Nanobody designs against a FeoA-like domain

The target was a ferrous iron transporter FeoA-like domain-containing protein from Thermodesulfobacteriota, and the binder was a 125-residue nanobody.

Target sequence: MENTHHQHLPPAFPLAMATEGESVRIVSLRQGRKIQEKLLSMGIKVNDKIEVIHRQGKGAILIAKGSNRYAFGGGMALKIEVTREN

Starting nanobody: QVQLQESGGGLVQPGGSLRLSCAASGLGGSIYFMGWFRQAPGKEREFVAMINDSGDFTDYADSVKGRFTISRDNGKNTVYLQMDSLKPEDTAVYYCAAFLVIDGSSPPVEDTQSWGQGTQVTVSS

Modelled complex:
Amino acid sequence: MENTHHQHLPPAFPLAMATEGESVRIVSLRQGRKIQEKLLSMGIKVNDKIEVIHRQGKGAILIAKGSNRYAFGGGMALKIEVTREN
Amino acid sequence: QVQLQESGGGLVQPGGSLRLSCAASGLGGSIYFMGWFRQAPGKEREFVAMINDSGDFTDYADSVKGRFTISRDNGKNTVYLQMDSLKPEDTAVYYCAAFLVIDGSSPPVEDTQSWGQGTQVTVSS
Repeated sequence: MENTHHQHLPPAFPLAMATEGESVRIVSLRQGRKIQEKLLSMGIKVNDKIEVIHRQGKGAILIAKGSNRYAFGGGMALKIEVTREN
Repeated sequence: QVQLQESGGGLVQPGGSLRLSCAASGLGGSIYFMGWFRQAPGKEREFVAMINDSGDFTDYADSVKGRFTISRDNGKNTVYLQMDSLKPEDTAVYYCAAFLVIDGSSPPVEDTQSWGQGTQVTVSS
């Protein structure tokens, strides 16, 4: 029943658990509507491919989407679900 | 709210050098990263270089690796971009940026990214 579309989707996990250098695809923004709209206005949406550039203490994570860079706090990174994009 | 003041732009010949400075002022959350972006006329803004608060992490666009060096004063909110071996394709307005991450894992807000007014760099033979 699952995988009826020939897509191979690894299990989703929080962005907070991604490692430096990893490419991931956003599958869910588990946020309220205001925060989702703000992320979209910044150019971040479901299905975006991003690269984890750097992890810093206190759970902060720096990601890249093309030429753009974004820093998320650990709480935000826990609510962004991704899959590996190898 | 962080205020950013760039300086150091100008006109230079190909192969020349410039050093950009960006001083951050104003109080808010912790500044985790500072960096430089650039925009040429008719093109999208692109990443140039970034440095973290302690200075032990730097990142560069492929187009500038080996030619540009980002640095900062330890414990201060001033970053520098040393630009060597400049090429005509480096011509752009260079913007300083500061990225705050508020302790306690706050969601992104509009003022977690601050931008300077830009400084023009022109490389012309």

The target's site spanned strands bearing Ile53, His54, Gln56, Leu62, Arg69 and Ala71, and helices bearing Ile35, Lys38, Leu39 and Met42. Numbering runs sequentially along each chain and follows no antibody scheme. All structures and binding effects here were computed, not measured, and are at best plausible guesses. Each design was made by editing the incumbent, the best nanobody so far, and was compared with it.

1. The edit M50G removed a CDR2 side chain that had rested against the target's Leu62 and Arg69. Predicted affinity fell relative to the incumbent, and no reliable pose emerged. Methionine probably filled the space between the leucine and the nonpolar stem of the arginine, which glycine could not do.

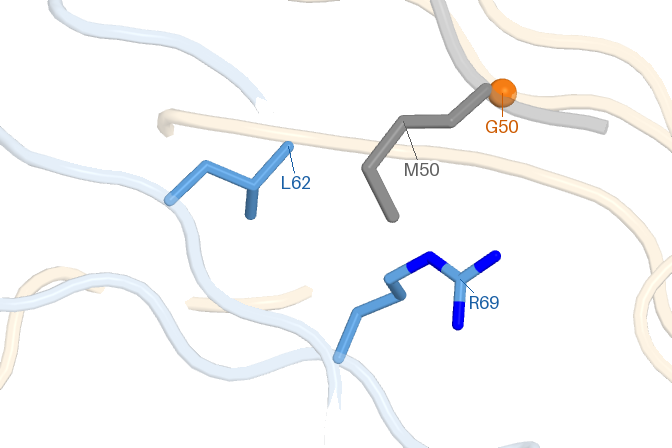
M50G near the target's Leu62 and Arg69, with the old side chain in gray, the new one in orange and target residues in blue. These views use one predicted model apiece and draw its polar contacts as dashes; the description keeps to bonds found in a majority of the models.

2. Q113R replaced a CDR3 glutamine that had grazed the target's Met42, Arg69 and Tyr70. With it in place, the binder was predicted to roughly match the incumbent. Arg113 hydrogen-bonded to the target's Asn68, and framework Phe47 gained a backbone hydrogen bond to the target's Ser67. These bonds may have done little more than replace bonds to water, and the edit was not kept.

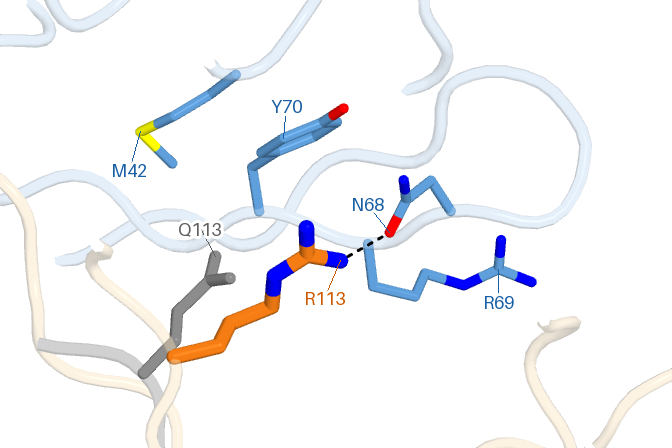
Q113R beside the target's Met42, Asn68, Arg69 and Tyr70.

3. D103E and S106T changed two CDR3 residues that had no lasting contact with the target. Incorporating them was not expected to alter affinity. Neither new side chain found a partner, so these conservative edits probably left the interface much as it was.

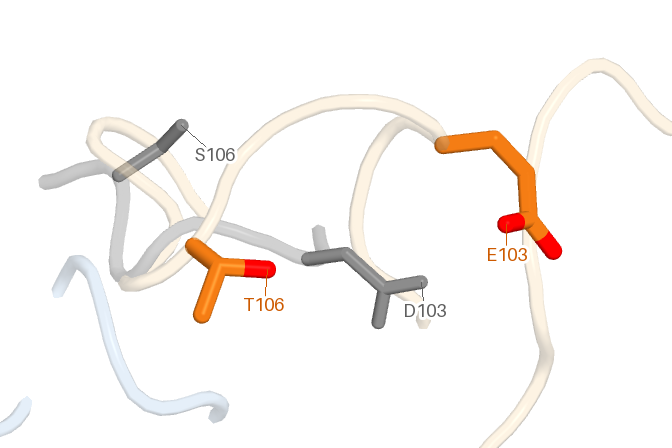
D103E and S106T, with the old binder overlaid on the new pose and no target residue near enough to draw.

4. M50K was paired with P107L in CDR3. Met50 had lain against the target's Leu62 and Arg69, and Pro107 against its Ile35. For this design, predicted affinity fell steeply, and the model could not settle on a pose. A lysine between a leucine and a positively charged arginine was the likelier problem, although the pairing left that unproven.

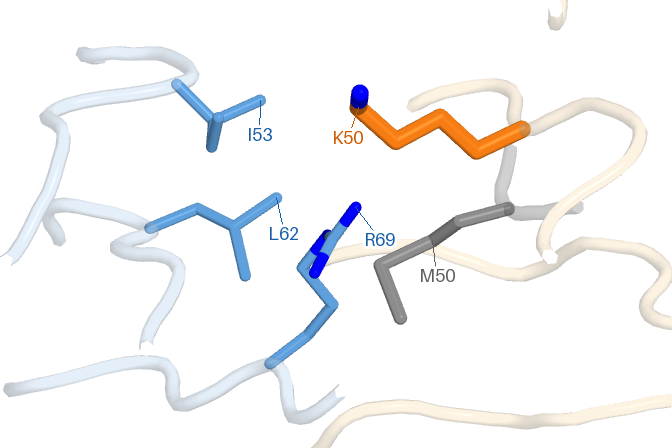
M50K among the target's Ile53, Leu62 and Arg69.

5. Y32R and F33R in CDR1 came with D103Y. Tyr32 had touched the target's Gln56 and Ala60, Phe33 its His54, Leu62 and Ala71, and Asp103 nothing steadily. The binder was predicted to underperform the incumbent by a wide margin, with no dependable pose. Two positive charges in place of aromatic rings probably suited this partly nonpolar surface poorly, but no edit was isolated.

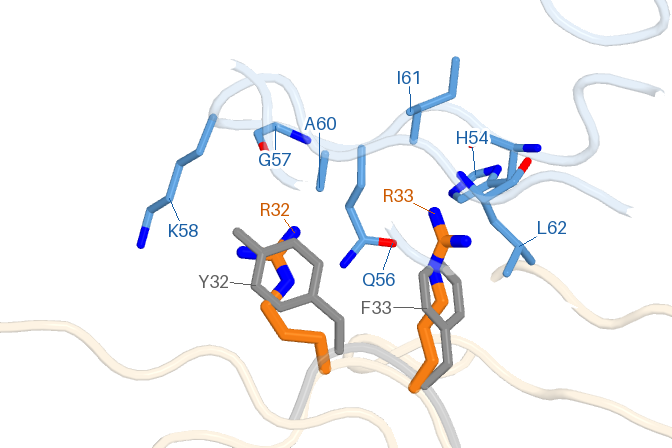
Y32R and F33R overlaid on the earlier pose, near the target's His54, Gln56, Ala60 and Leu62.

6. F33H replaced the ring lying on the target's His54, Leu62 and Ala71, while D103L and S105G changed CDR3 residues without regular partners. Incorporating the three was expected to reduce affinity sharply, and the binder could not be placed with confidence. The smaller, more polar histidine may have covered that patch poorly, though changes in CDR3 shape could also have contributed.

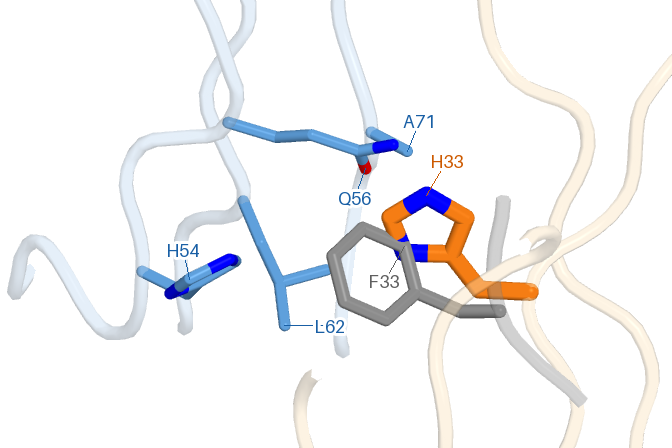
F33H beside the target's His54, Gln56, Leu62 and Ala71.

7. V101L and S105V were both in CDR3, where Val101 had brushed the target's Ala60, Ala71, Phe72 and Gly73 and Ser105 had no steady partner. Predicted affinity stayed level with the incumbent's. Leu101 sat more firmly on the same residues, while Val105 made no regular contact. Extra bulk here apparently offered little, and neither edit was kept.

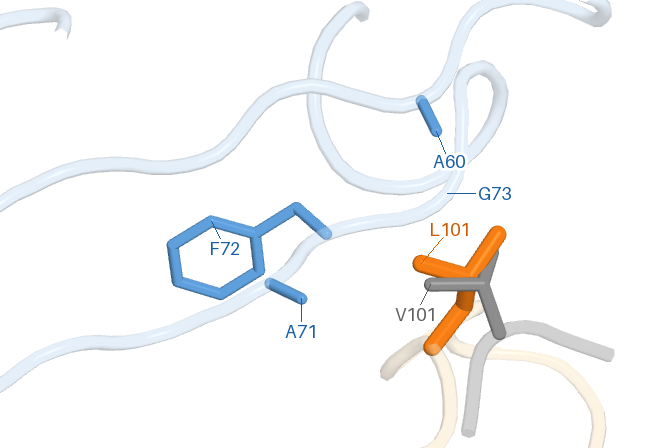
V101L against the target's Ala60, Ala71, Phe72 and Gly73.

8. D59R reversed the charge of a CDR2 aspartate that had formed a salt bridge with the target's Arg69. With it in place, the binder was predicted to fall far short of the incumbent, and its pose became uncertain. The likely cause was that an attraction had become a repulsion between two arginines.

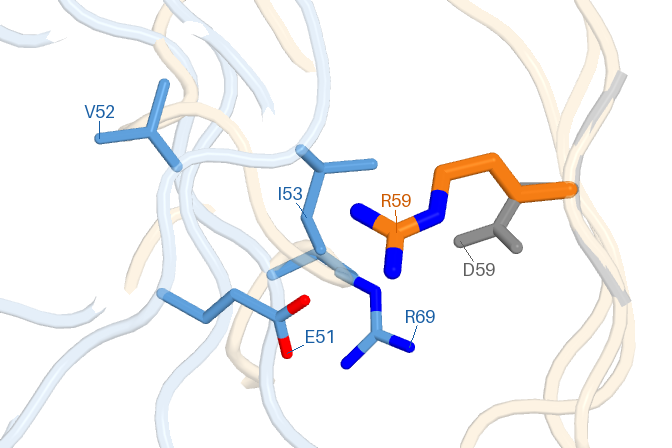
D59R overlaid on the earlier pose, near the target's Glu51, Val52, Ile53 and Arg69.

9. Y32M replaced the CDR1 tyrosine that had leaned on the target's Gln56 and Ala60. Incorporating it was expected to boost affinity, and this design became the incumbent. Met32 kept only the Gln56 contact, so the contacts did not explain the gain. A flexible side chain may simply have let the binder seat more comfortably.

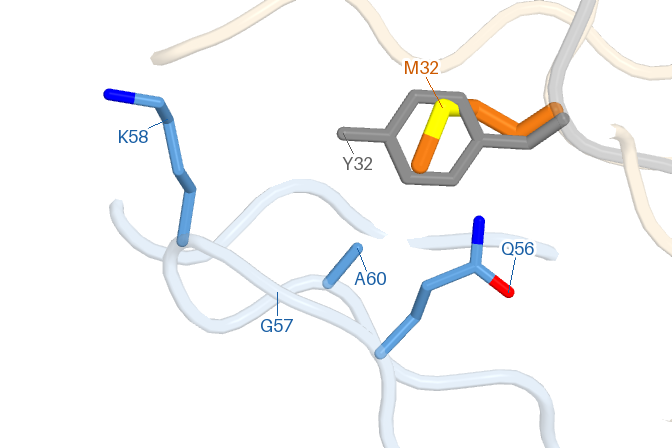
Y32M beside the target's Gln56, Gly57, Lys58 and Ala60.

10. D53N in CDR2 came with D103E. Asp53 had hydrogen-bonded to the target's Gln56, and Asp103 had no stable contact. Predicted affinity stayed about level, so the incumbent stood. Asn53 preserved the hydrogen bond, suggesting that it needed no negative charge. Glu103 reached the target's Gly73, and the binder's Asn52 and Ile102 gained packing against Gln56 and Met42 respectively, while its Phe37 left Arg69.

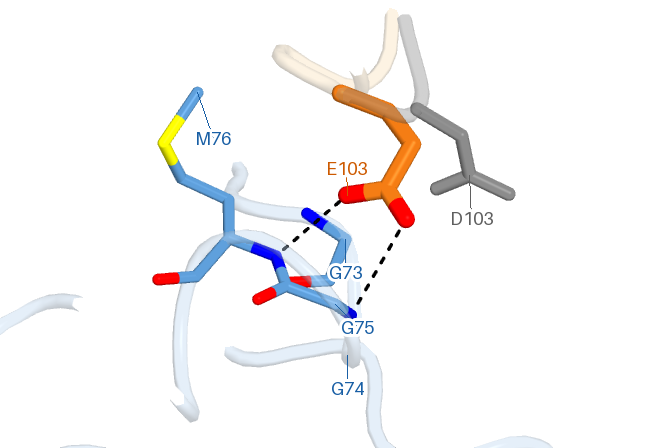
D103E near the target's Gly73, Gly74, Gly75 and Met76, with the old binder overlaid on the new pose.

11. F99D replaced a CDR3 phenylalanine that had lain against the target's Arg69. The binder was predicted to underperform the incumbent. Its pose shifted, and Asp99 touched the target's Ala71 instead of pairing with the arginine. The binder's Phe37, Met50 and Gln113 all lost their contacts with Arg69. The ring had probably held that arginine within a cluster of binder residues, a job that opposite charge alone could not do.

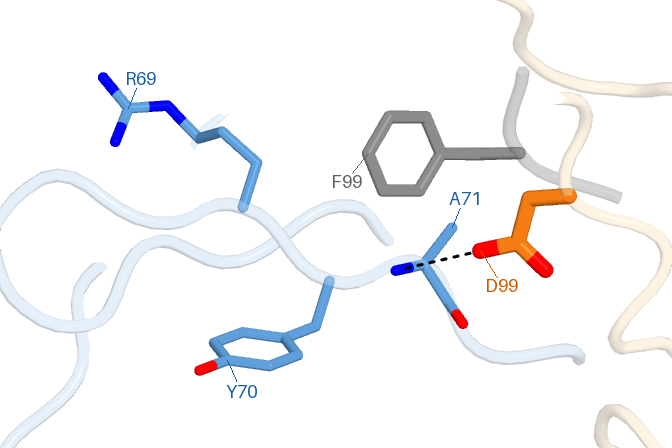
F99D beside the target's Arg69, Tyr70 and Ala71.

12. F99D was combined with E110L and Q113W, all in CDR3. In the incumbent, Phe99 lay on the target's Arg69, Glu110 formed a salt bridge with its Lys38, and Gln113 touched its Met42 and hydrogen-bonded to the Arg69 backbone. Incorporating these edits was expected to reduce affinity severely, and no trustworthy pose was found. The drop exceeded that for F99D alone, suggesting a further cost from lost polar contacts or the bulky tryptophan.

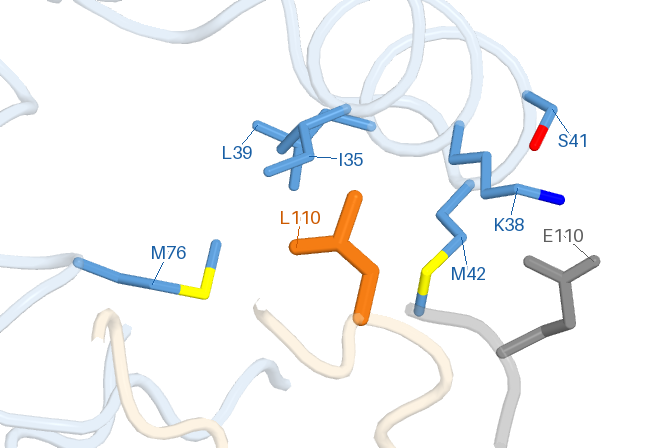
E110L overlaid on the earlier pose, near the target's Ile35, Lys38, Leu39 and Met42.

13. F33Y, D53S and F99Y touched all three CDRs. Phe33 had covered the target's His54, Leu62 and Ala71, Asp53 had bonded to its Gln56, and Phe99 had rested on its Arg69. Predicted affinity fell relative to the incumbent. Tyr33 added a hydrogen bond to His54 and packing on Gln56, but the shorter Ser53 only grazed Gln56. Tyr99 met Ala71 as the pose shifted, and the same Arg69 contacts disappeared as with F99D. That resemblance cast suspicion on position 99 without clearing the other edits.

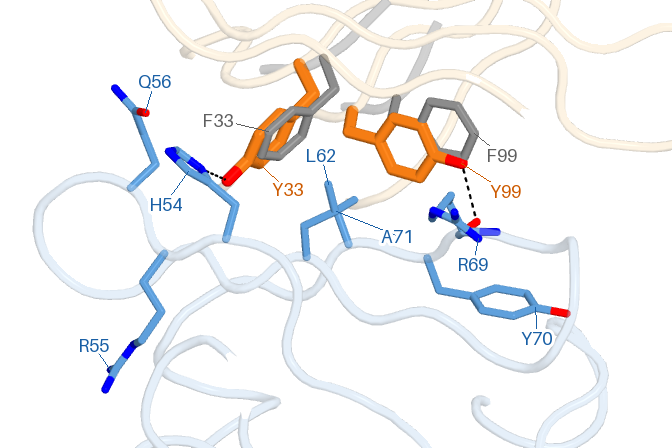
F33Y and F99Y near the target's His54, Gln56, Leu62, Arg69 and Ala71.

14. F33Y came with G104A and P107L in CDR3. Phe33 lay on the target's His54, Leu62 and Ala71, while neither Gly104 nor Pro107 had a steady contact in the incumbent. The binder was predicted to outperform the incumbent, and all three edits were carried forward. Tyr33 retained the ring's packing and hydrogen-bonded to His54. On the target's helices, Ala104 brushed Ile35 and Met76, Leu107 brushed Lys38, and the binder's Ile102 gained contact with Met42. Either the hydroxyl or the added nonpolar surface could have helped. The result also made F33Y and P107L less likely culprits in designs 13 and 4.

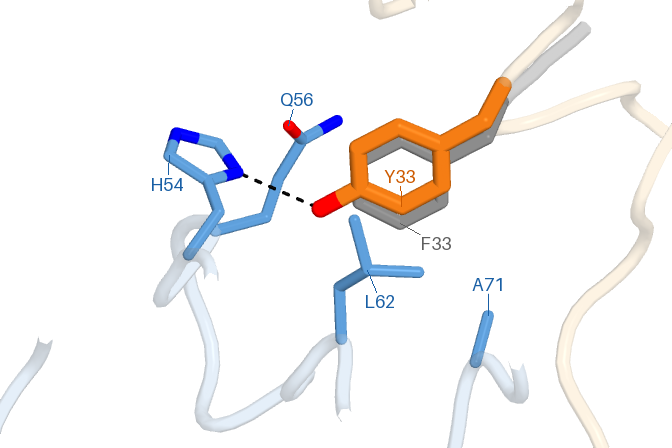
F33Y beside the target's His54, Gln56, Leu62 and Ala71.

15. V101A and P108L changed CDR3, where Val101 had skimmed the target's Ala71, Phe72 and Gly73 and Pro108 had no regular partner. Incorporating them was expected to boost affinity, and this design became the incumbent. Ala101 remained marginal, whereas Leu108 lay against the target's Lys34, Ile35 and Lys38. Leu107 also gained the target's Ile35 and Leu39, and Tyr33 its Gln56. The adjacent leucines plausibly covered the helix's nonpolar side chains and lysine stems, although the two edits were never separated.

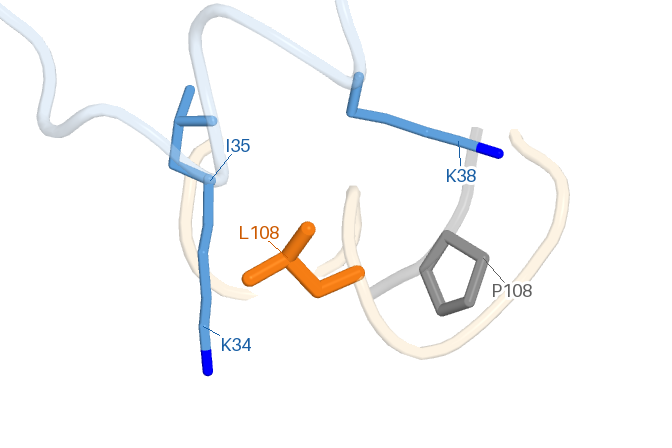
P108L against the target's Lys34, Ile35 and Lys38, with the old binder overlaid on the new pose.

16. Y33R replaced the tyrosine that had hydrogen-bonded to the target's His54 and packed against His54, Gln56, Leu62 and Ala71. Predicted affinity fell far below the incumbent's, with no credible pose. This lone edit supported the suspicion from designs 5 and 6 that the patch favored a largely nonpolar ring over a charged or strongly polar side chain.

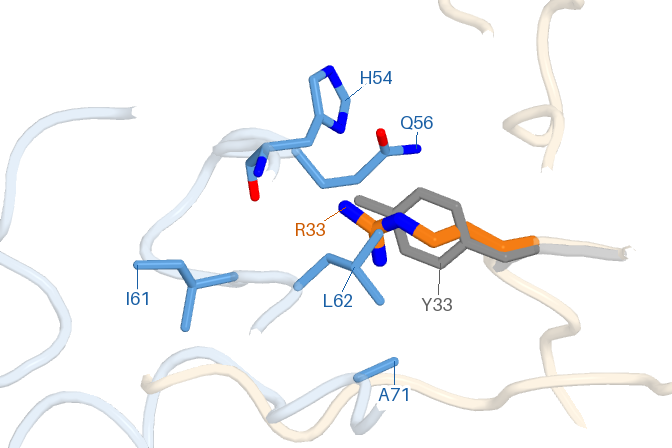
Y33R overlaid on the earlier pose, near the target's His54, Gln56, Ile61, Leu62 and Ala71.

17. L107E replaced the leucine resting on the target's Ile35, Lys38 and Leu39. The binder was predicted to underperform the incumbent. Glu107 only grazed the target's Lys34, and the binder's Tyr33, Phe57 and Leu108 lost contact with Gln56, Leu62 and Lys34 respectively. Despite its lysines, this helix seemed to prefer nonpolar cover to an opposite charge.

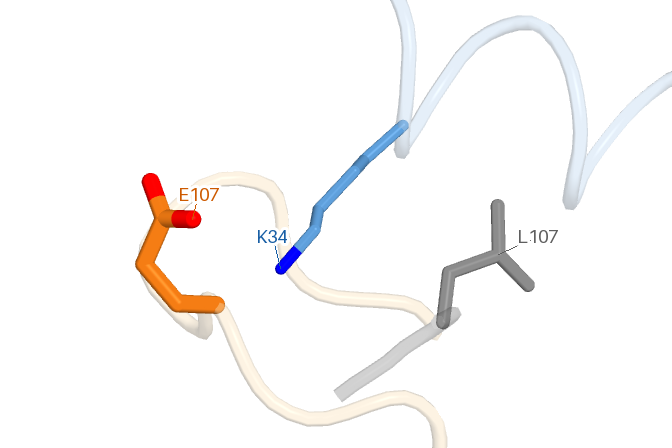
L107E near the target's Lys34.

Design 15 was the best overall, carrying Y32M, F33Y, V101A, G104A, P107L and P108L. It was predicted to bind far better than the starting nanobody, and its interface was modelled with confidence.

Final nanobody: QVQLQESGGGLVQPGGSLRLSCAASGLGGSIMYMGWFRQAPGKEREFVAMINDSGDFTDYADSVKGRFTISRDNGKNTVYLQMDSLKPEDTAVYYCAAFLAIDASSLLVEDTQSWGQGTQVTVSS

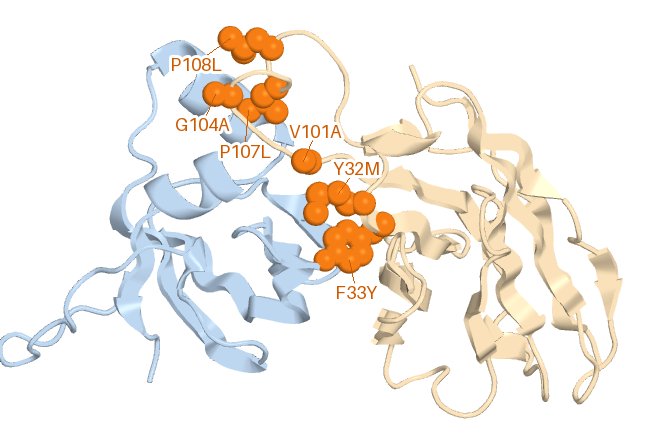
The final complex, with the target in pale blue, the binder in pale orange and side chains that differ from the start as orange spheres.

The predictions favored a binder that covered both the target's strands and its helices. On the strands, they favored tyrosine or phenylalanine at binder position 33, over the target's His54, Leu62 and Ala71, with tyrosine adding a hydrogen bond. The target's Gln56 was met by methionine at 32 and by hydrogen-bonding side chains at 52 and 53. Its Arg69 was best enclosed by the binder's Met50 and Phe99, supported by Phe47 and Gln113.

On the helices, the predictions favored leucines at binder positions 107 and 108, against the target's Lys34, Ile35, Lys38 and Leu39. The binder's Ile102, never edited, linked the two regions by packing on the target's Met42, Phe72 and Met76 and forming backbone hydrogen bonds with its Ala71 and Gly73.

The predictions argued against arginine at binder positions 33 and 59, glycine at 50, and acidic side chains at 99 and 107. Histidine at 33, lysine at 50 and tyrosine at 99 were also suspect, though tested only alongside other edits. Where the target displayed arginine or lysine, the predictions favored keeping nonpolar packing against those side chains over trading it for an opposite charge.